The target is small ribosomal subunit protein bS20 from Planctomycetota.

Target sequence: MPNIDSAKKRMRQDKKRHARNKWRKQRVREQIKTFLEALRVKDVAAAEAEYKKVCSILDKVSSTSTMHKNTAARKKSRLAARLNTLKAA

Starting nanobody, numbered sequentially along the chain: QVQLVESGGGLVQAGGSLRLSCAASGNIYPDDVMGWYRQTPGSQRELVATIFVYDLNYAGNTNYVDSVKGRFTISGDNAKNTVYLQMSSLKPEDTAVYYCNLEGDDDDTFDPKDYWGQGTQVTVSS

Predicted structure:
Amino acid sequence: MPNIDSAKKRMRQDKKRHARNKWRKQRVREQIKTFLEALRVKDVAAAEAEYKKVCSILDKVSSTSTMHKNTAARKKSRLAARLNTLKAA
Amino acid sequence: QVQLVESGGGLVQAGGSLRLSCAASGNIYPDDVMGWYRQTPGSQRELVATIFVYDLNYAGNTNYVDSVKGRFTISGDNAKNTVYLQMSSLKPEDTAVYYCNLEGDDDDTFDPKDYWGQGTQVTVSS
Repeated sequence: MPNIDSAKKRMRQDKKRHARNKWRKQRVREQIKTFLEALRVKDVAAAEAEYKKVCSILDKVSSTSTMHKNTAARKKSRLAARLNTLKAA
Repeated sequence: QVQLVESGGGLVQAGGSLRLSCAASGNIYPDDVMGWYRQTPGSQRELVATIFVYDLNYAGNTNYVDSVKGRFTISGDNAKNTVYLQMSSLKPEDTAVYYCNLEGDDDDTFDPKDYWGQGTQVTVSS
């Protein structure tokens, strides 16, 4: 008896989890894209401001199951390197 | 869910040139990395070249194995979701199956996930 109701509950919870993960992933990717566009047009002030926003969303999302802390650290490091290259030019 | 399809392989004489293409279907993102690997029978796949997806149109932030530097060029076209490998001054030792790779993430999370094409044969005759 309880296995059918448990399966339906599990399916609903899975659907909600996937939707939250998709939403978090989209927010992260949009913020990274905005930062990379600032790098492309070589606007240092904008790139620095957008990098801070990228770090903020990476910190928030990495407190959830959508992203491990190690993944957030790696993304920050790679993006910081791009920012530093622009600032040194 | 990314699918990678390689093309452009074939038979060429030593000293010749080929251009490989890898079309990606599905979503690729600017902080992903694409690249080319090659494999001969009995060996592991070895890196040939990589490029960040963001840099496909700008030819920056590329990496090459020493044995192909100056001979191979990785590039791409973001509008087509396509990466290229221009191979010049080909040698018999470049004979291998060439595989396209995407270092991306899982569909559900940001867990790292590699995607691979089925490969395209390059044969360089002496």

All structures and effects on binding here are computed predictions, and none has been measured.

Once serine is in place of the binder's Thr109, in CDR3, predicted affinity is lower than in the starting design. Both residues lie against target Thr66 and hydrogen-bond through their backbone to target Lys25. Binder Asp108 stops packing against target Asn21, so the missing methyl group may have helped shape the loop. The start remains the running best.

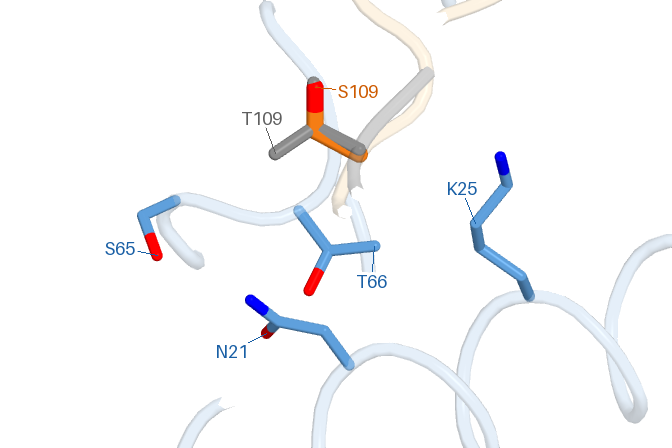
Serine in place of Thr109 near target Asn21, Lys25, Ser65 and Thr66, with the old side chain gray, the new one orange and target residues blue. Only one of the repeated predictions is pictured each time, with dashes for its possible hydrogen bonds; only those that persist from model to model count as bonds in the text.

The mutant with tyrosine in place of Pro112, also in CDR3, comes out behind the running best in predicted affinity. Proline only grazes target Thr71 and Arg74, whereas tyrosine rests on Arg74. New salt bridges form elsewhere, but binder Asp106 and Asp108 lose hydrogen bonds to target Lys25 and His18. The bulky ring may unsettle the loop.

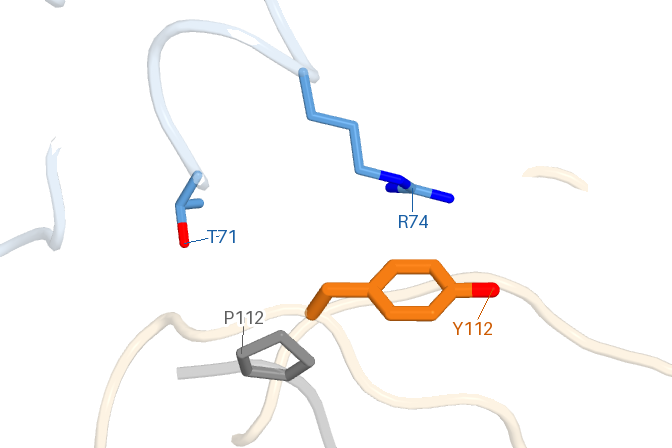
Tyrosine in place of Pro112, with target Thr71 and Arg74.

When tryptophan replaces Thr109, binding should weaken. The indole reaches a broader patch of the target, including Val28, Arg29 and Met67, which binder Phe110 occupies in the starting design. The pose shifts, and the same Asp106 and Asp108 hydrogen bonds disappear. More contact at one residue apparently fails to pay for rearranging its neighbors.

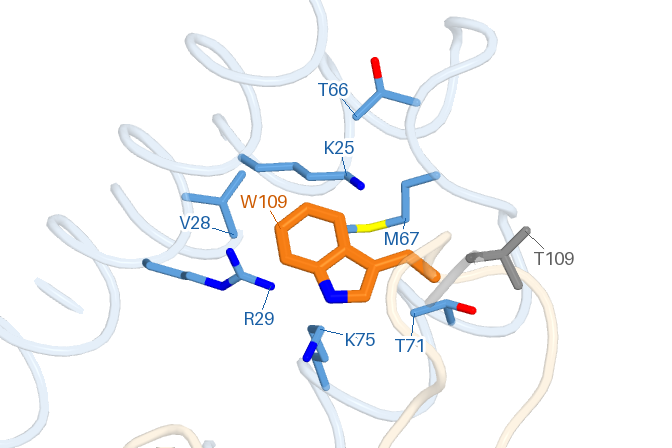
Tryptophan in place of Thr109, with the old binder overlaid on the new pose, beside target Lys25, Val28, Arg29, Thr66 and Met67.

Relative to the running best, isoleucine in place of Tyr29, in CDR1, seems to disfavor the modelled complex. Isoleucine still leans on target Arg29 but has no hydroxyl to keep tyrosine's hydrogen bond to it, a plausible cost. Binder Tyr54 also loses its hydrogen bond to the backbone of target Leu36.

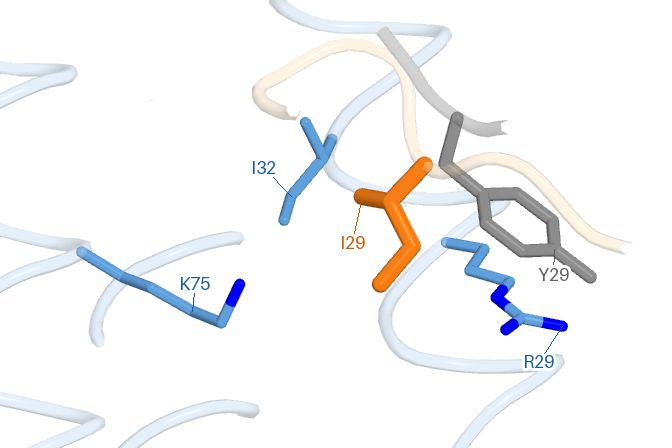
Isoleucine in place of Tyr29, with target Arg29, Ile32 and Lys75.

With isoleucine in place of Tyr58 in CDR2 and glutamate in place of Asp111 in CDR3, predicted binding worsens. Position 58 still packs against target Arg40, though without a ring to lay against its charged group, and either acid at 111 hardly reaches the target. Hydrogen bonds rearrange in both loops, and neither mutation can be singled out.

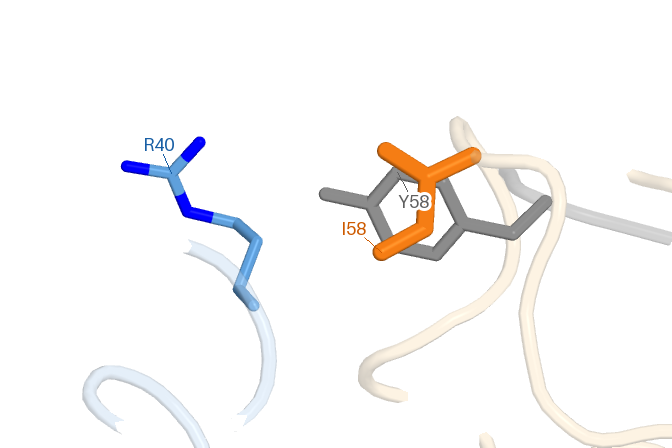
Isoleucine in place of Tyr58, with target Arg40.

The mutant with glutamine in place of Tyr29 and aspartate in place of Phe52, in CDR2, looks like a large step backward in the predictions. The old rings lie against target Arg29 and Arg82, and without them the model finds no reliable placement for the binder. Aspartate could in principle pair with arginine, but it offers little packing surface.

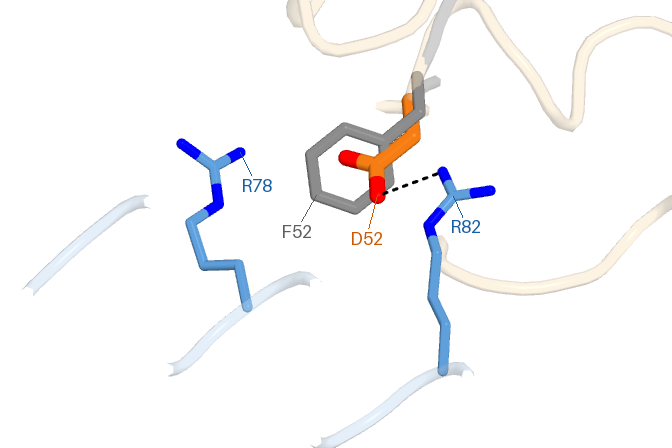
Aspartate in place of Phe52, with target Arg78 and Arg82.

Once isoleucine takes the place of Pro112, affinity is expected to be higher. It packs against target Thr71 and Arg74, and its backbone hydrogen-bonds to Thr71; unlike proline, it has an amide hydrogen to offer. Since tyrosine has one too, the compact aliphatic shape probably matters as well. The pose shifts: binder Asp31 replaces Asp105 as the salt-bridge partner of target Arg29, Tyr29 loses its hydrogen bond there, and Phe52 reaches target Leu36. This mutant becomes the running best.

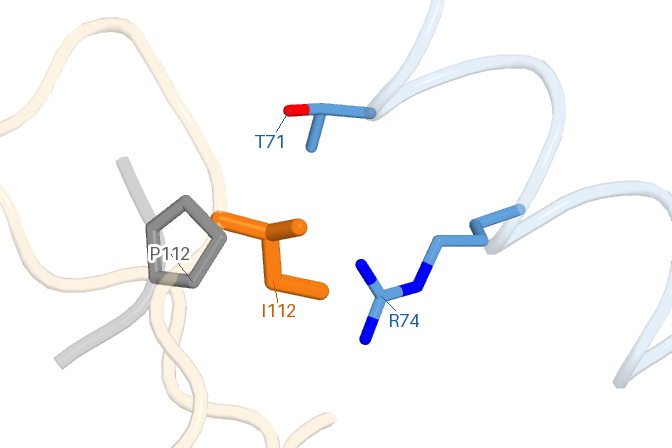
Isoleucine in place of Pro112, with target Thr71 and Arg74.

Set against the new running best, the mutant with alanine in place of Phe110, in CDR3, comes out behind in computed affinity. Phenylalanine now lies along the target loop from Ser65 to His68, pairing backbone to backbone with His68. Alanine touches only Met67 and His68 and loses that pairing, while binder Asp105 loses its salt bridge to target Lys25. The ring likely anchors this part of CDR3.

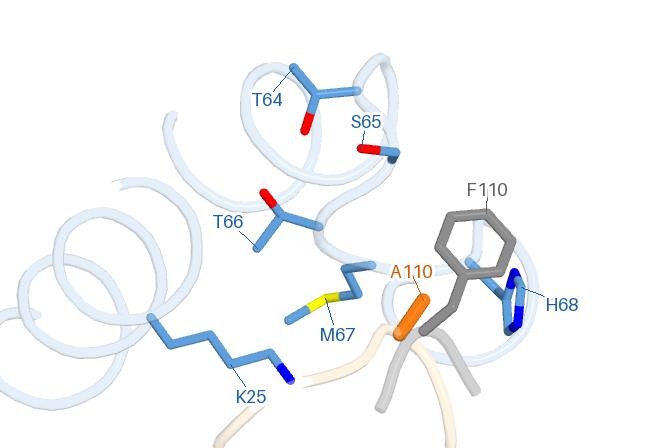
Alanine in place of Phe110, with target Lys25 and the stretch from Thr64 to His68.

When tyrosine replaces Phe110 and leucine replaces Ile112, binding should strengthen. Tyrosine keeps the ring's loop contacts and adds a hydrogen bond to target Thr71, through its backbone rather than its new hydroxyl. Leucine makes the same contacts as isoleucine. Elsewhere, binder Val33 meets target Arg78, and Asp108 hydrogen-bonds to target Asn21. The credit cannot be divided, and both mutations carry forward into the running best.

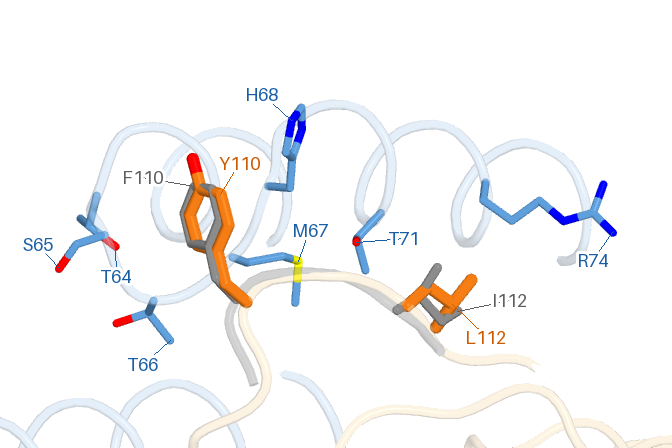
Tyrosine in place of Phe110 and leucine in place of Ile112, with target Thr64 to His68, Thr71 and Arg74.

Arginine in place of Phe52, together with asparagine in place of Glu103 in CDR3, seems to strongly disfavor the modelled complex, and no dependable pose emerges. In the running best, Phe52 nestles among target Leu36, Arg78, Leu79 and Arg82, while Glu103 forms salt bridges with target Arg74 and Arg78. Adding a positive charge and removing a negative one could each be costly beside these arginines.

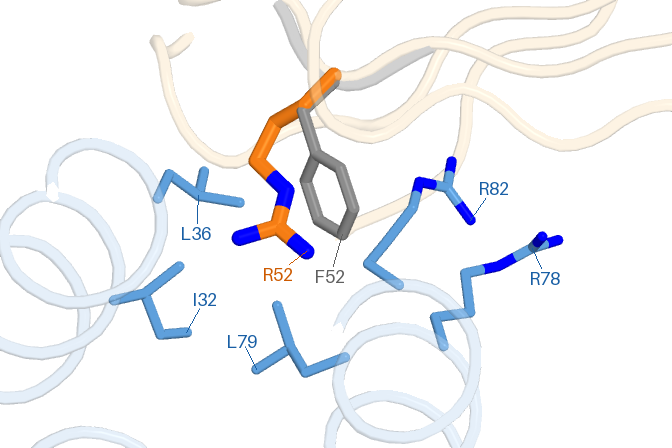
Arginine in place of Phe52, overlaid on the earlier pose, with target Ile32, Leu36, Arg78, Leu79 and Arg82.

With tyrosine in place of Asp31 in CDR1 and serine in place of Glu103, predicted binding worsens sharply, and the binder's placement is again uncertain. Asp31 normally pairs with target Arg29 and Lys75 and packs against Ile32. Both acids probably help hold the binder on this basic surface, though their separate contributions are unknown.

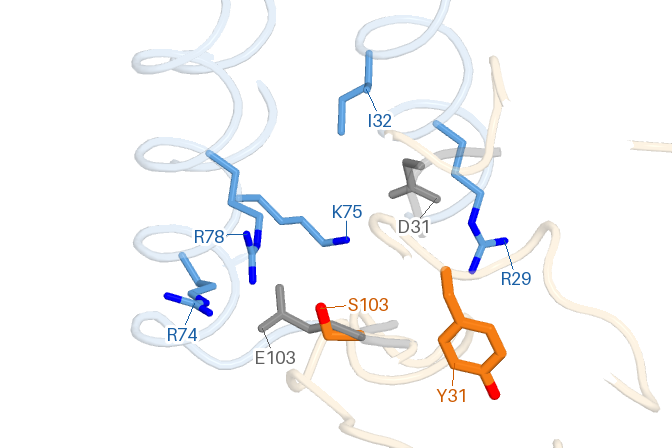
Tyrosine in place of Asp31 and serine in place of Glu103, overlaid on the earlier pose, with target Arg29, Ile32, Arg74, Lys75 and Arg78.

The mutant with aspartate in place of Tyr54 in CDR2 and valine in place of Tyr110 looks like a major setback for predicted binding. Aspartate gains a salt bridge to target Arg40 but gives up tyrosine's packing against Lys33 and Leu36 and its hydrogen bond to Glu37. Valine keeps the backbone hydrogen bonds at 110 but no longer reaches target Ser65. The new charge pair apparently cannot make up for the two rings.

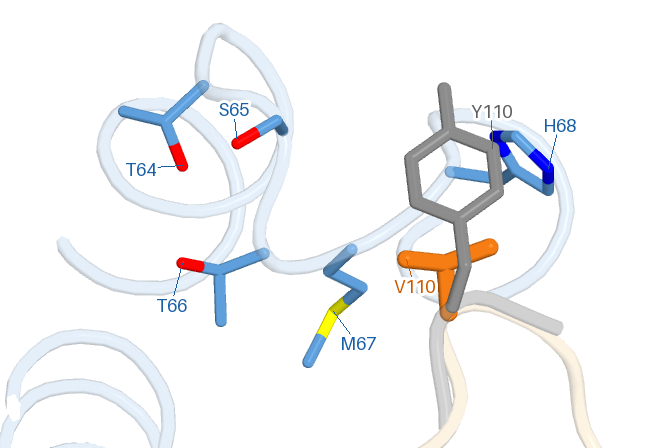
Valine in place of Tyr110, with target Thr64 to His68.

Once glycine replaces Tyr29 and glutamate replaces Asp108 in CDR3, expected affinity is lower. Glycine scarcely meets target Arg29, where the ring used to rest. Glutamate keeps the charge but trades aspartate's hydrogen bonds to target His18 and Asn21 for a backbone bond to Lys25, so side-chain length may matter. The pose shifts, and binder Asp31 and Glu103 lose salt bridges to target Arg29 and Arg74, though others form.

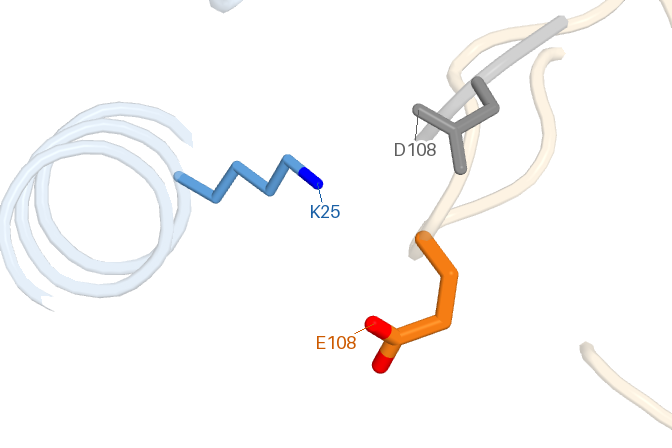
Glutamate in place of Asp108, with the old binder overlaid on the new pose, beside target Lys25.

The mutant with glutamine in place of Tyr29 and glycine in place of Tyr58 trails the running best in predicted affinity. The tyrosines rest on target Arg29 and Arg40, but neither replacement keeps a stable contact, and the binder moves. Glutamine at 29 still allows a pose here, hinting that aspartate at 52 contributed to the earlier, larger loss.

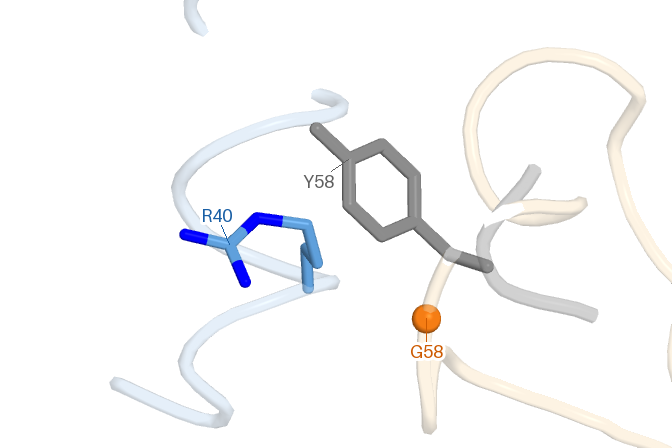
Glycine in place of Tyr58, with target Arg40.

When arginine replaces Tyr58 and phenylalanine replaces Asp108, binding should weaken greatly. Arginine still packs against target Arg40, but now two positive charges sit close together. Phenylalanine touches target His18 yet cannot make aspartate's hydrogen bonds to His18 and Asn21. Repulsion and lost polar contacts may both contribute.

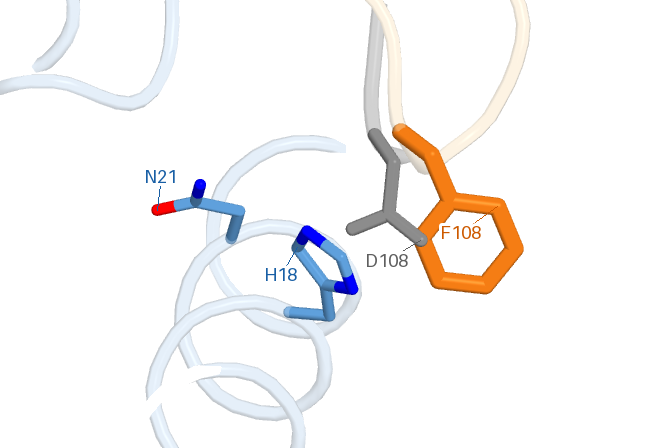
Phenylalanine in place of Asp108, with target His18 and Asn21.

Relative to the running best, glycine in place of Leu112 seems to heavily disfavor the modelled complex, leaving no trustworthy pose. Glycine has an amide hydrogen but nothing to pack against target Thr71 and Arg74, and it may make the loop too flexible. Freeing the backbone from proline is therefore unlikely to be enough by itself.

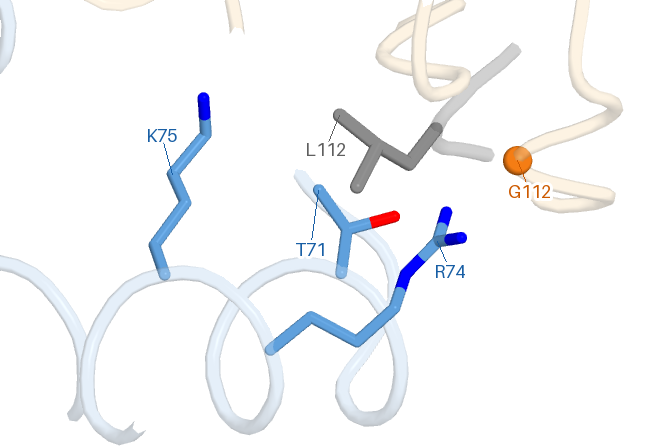
Glycine in place of Leu112, with target Thr71, Arg74 and Lys75.

The best design overall has tyrosine in place of Phe110 and leucine in place of Pro112. It is predicted to bind far better than the start, with a confidently modelled interface.

Final sequence: QVQLVESGGGLVQAGGSLRLSCAASGNIYPDDVMGWYRQTPGSQRELVATIFVYDLNYAGNTNYVDSVKGRFTISGDNAKNTVYLQMSSLKPEDTAVYYCNLEGDDDDTYDLKDYWGQGTQVTVSS

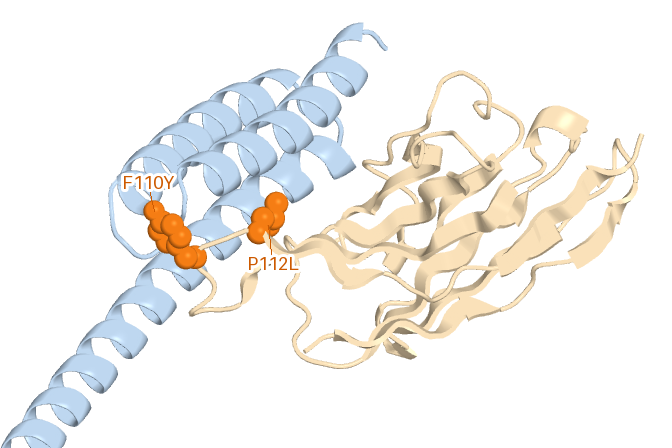
The whole final complex, with the target pale blue, the binder pale orange and side chains that differ from the start as orange spheres.

Against this target, the predictions favor a binder that combines acids with well-placed packing residues. The clearest preferences lie in CDR3: leucine or isoleucine at 112 against target Thr71 and Arg74, an aromatic ring at 110 along target Ser65 to His68, and threonine at 109. Tyrosine is also preferred to isoleucine at 29, against target Arg29.

Mostly on the evidence of paired mutations, the predictions also favor keeping binder Phe52, Tyr54 and Tyr58 against the target's leucines and long basic side chains. The same goes for Asp31 facing target Arg29 and Lys75, Glu103 facing target Arg74 and Arg78, and Asp108 facing target His18 and Asn21. They discourage placing arginine beside the target's arginines, removing these acids, trading rings for small or charged residues, and putting bulky aromatics at 109 or 112.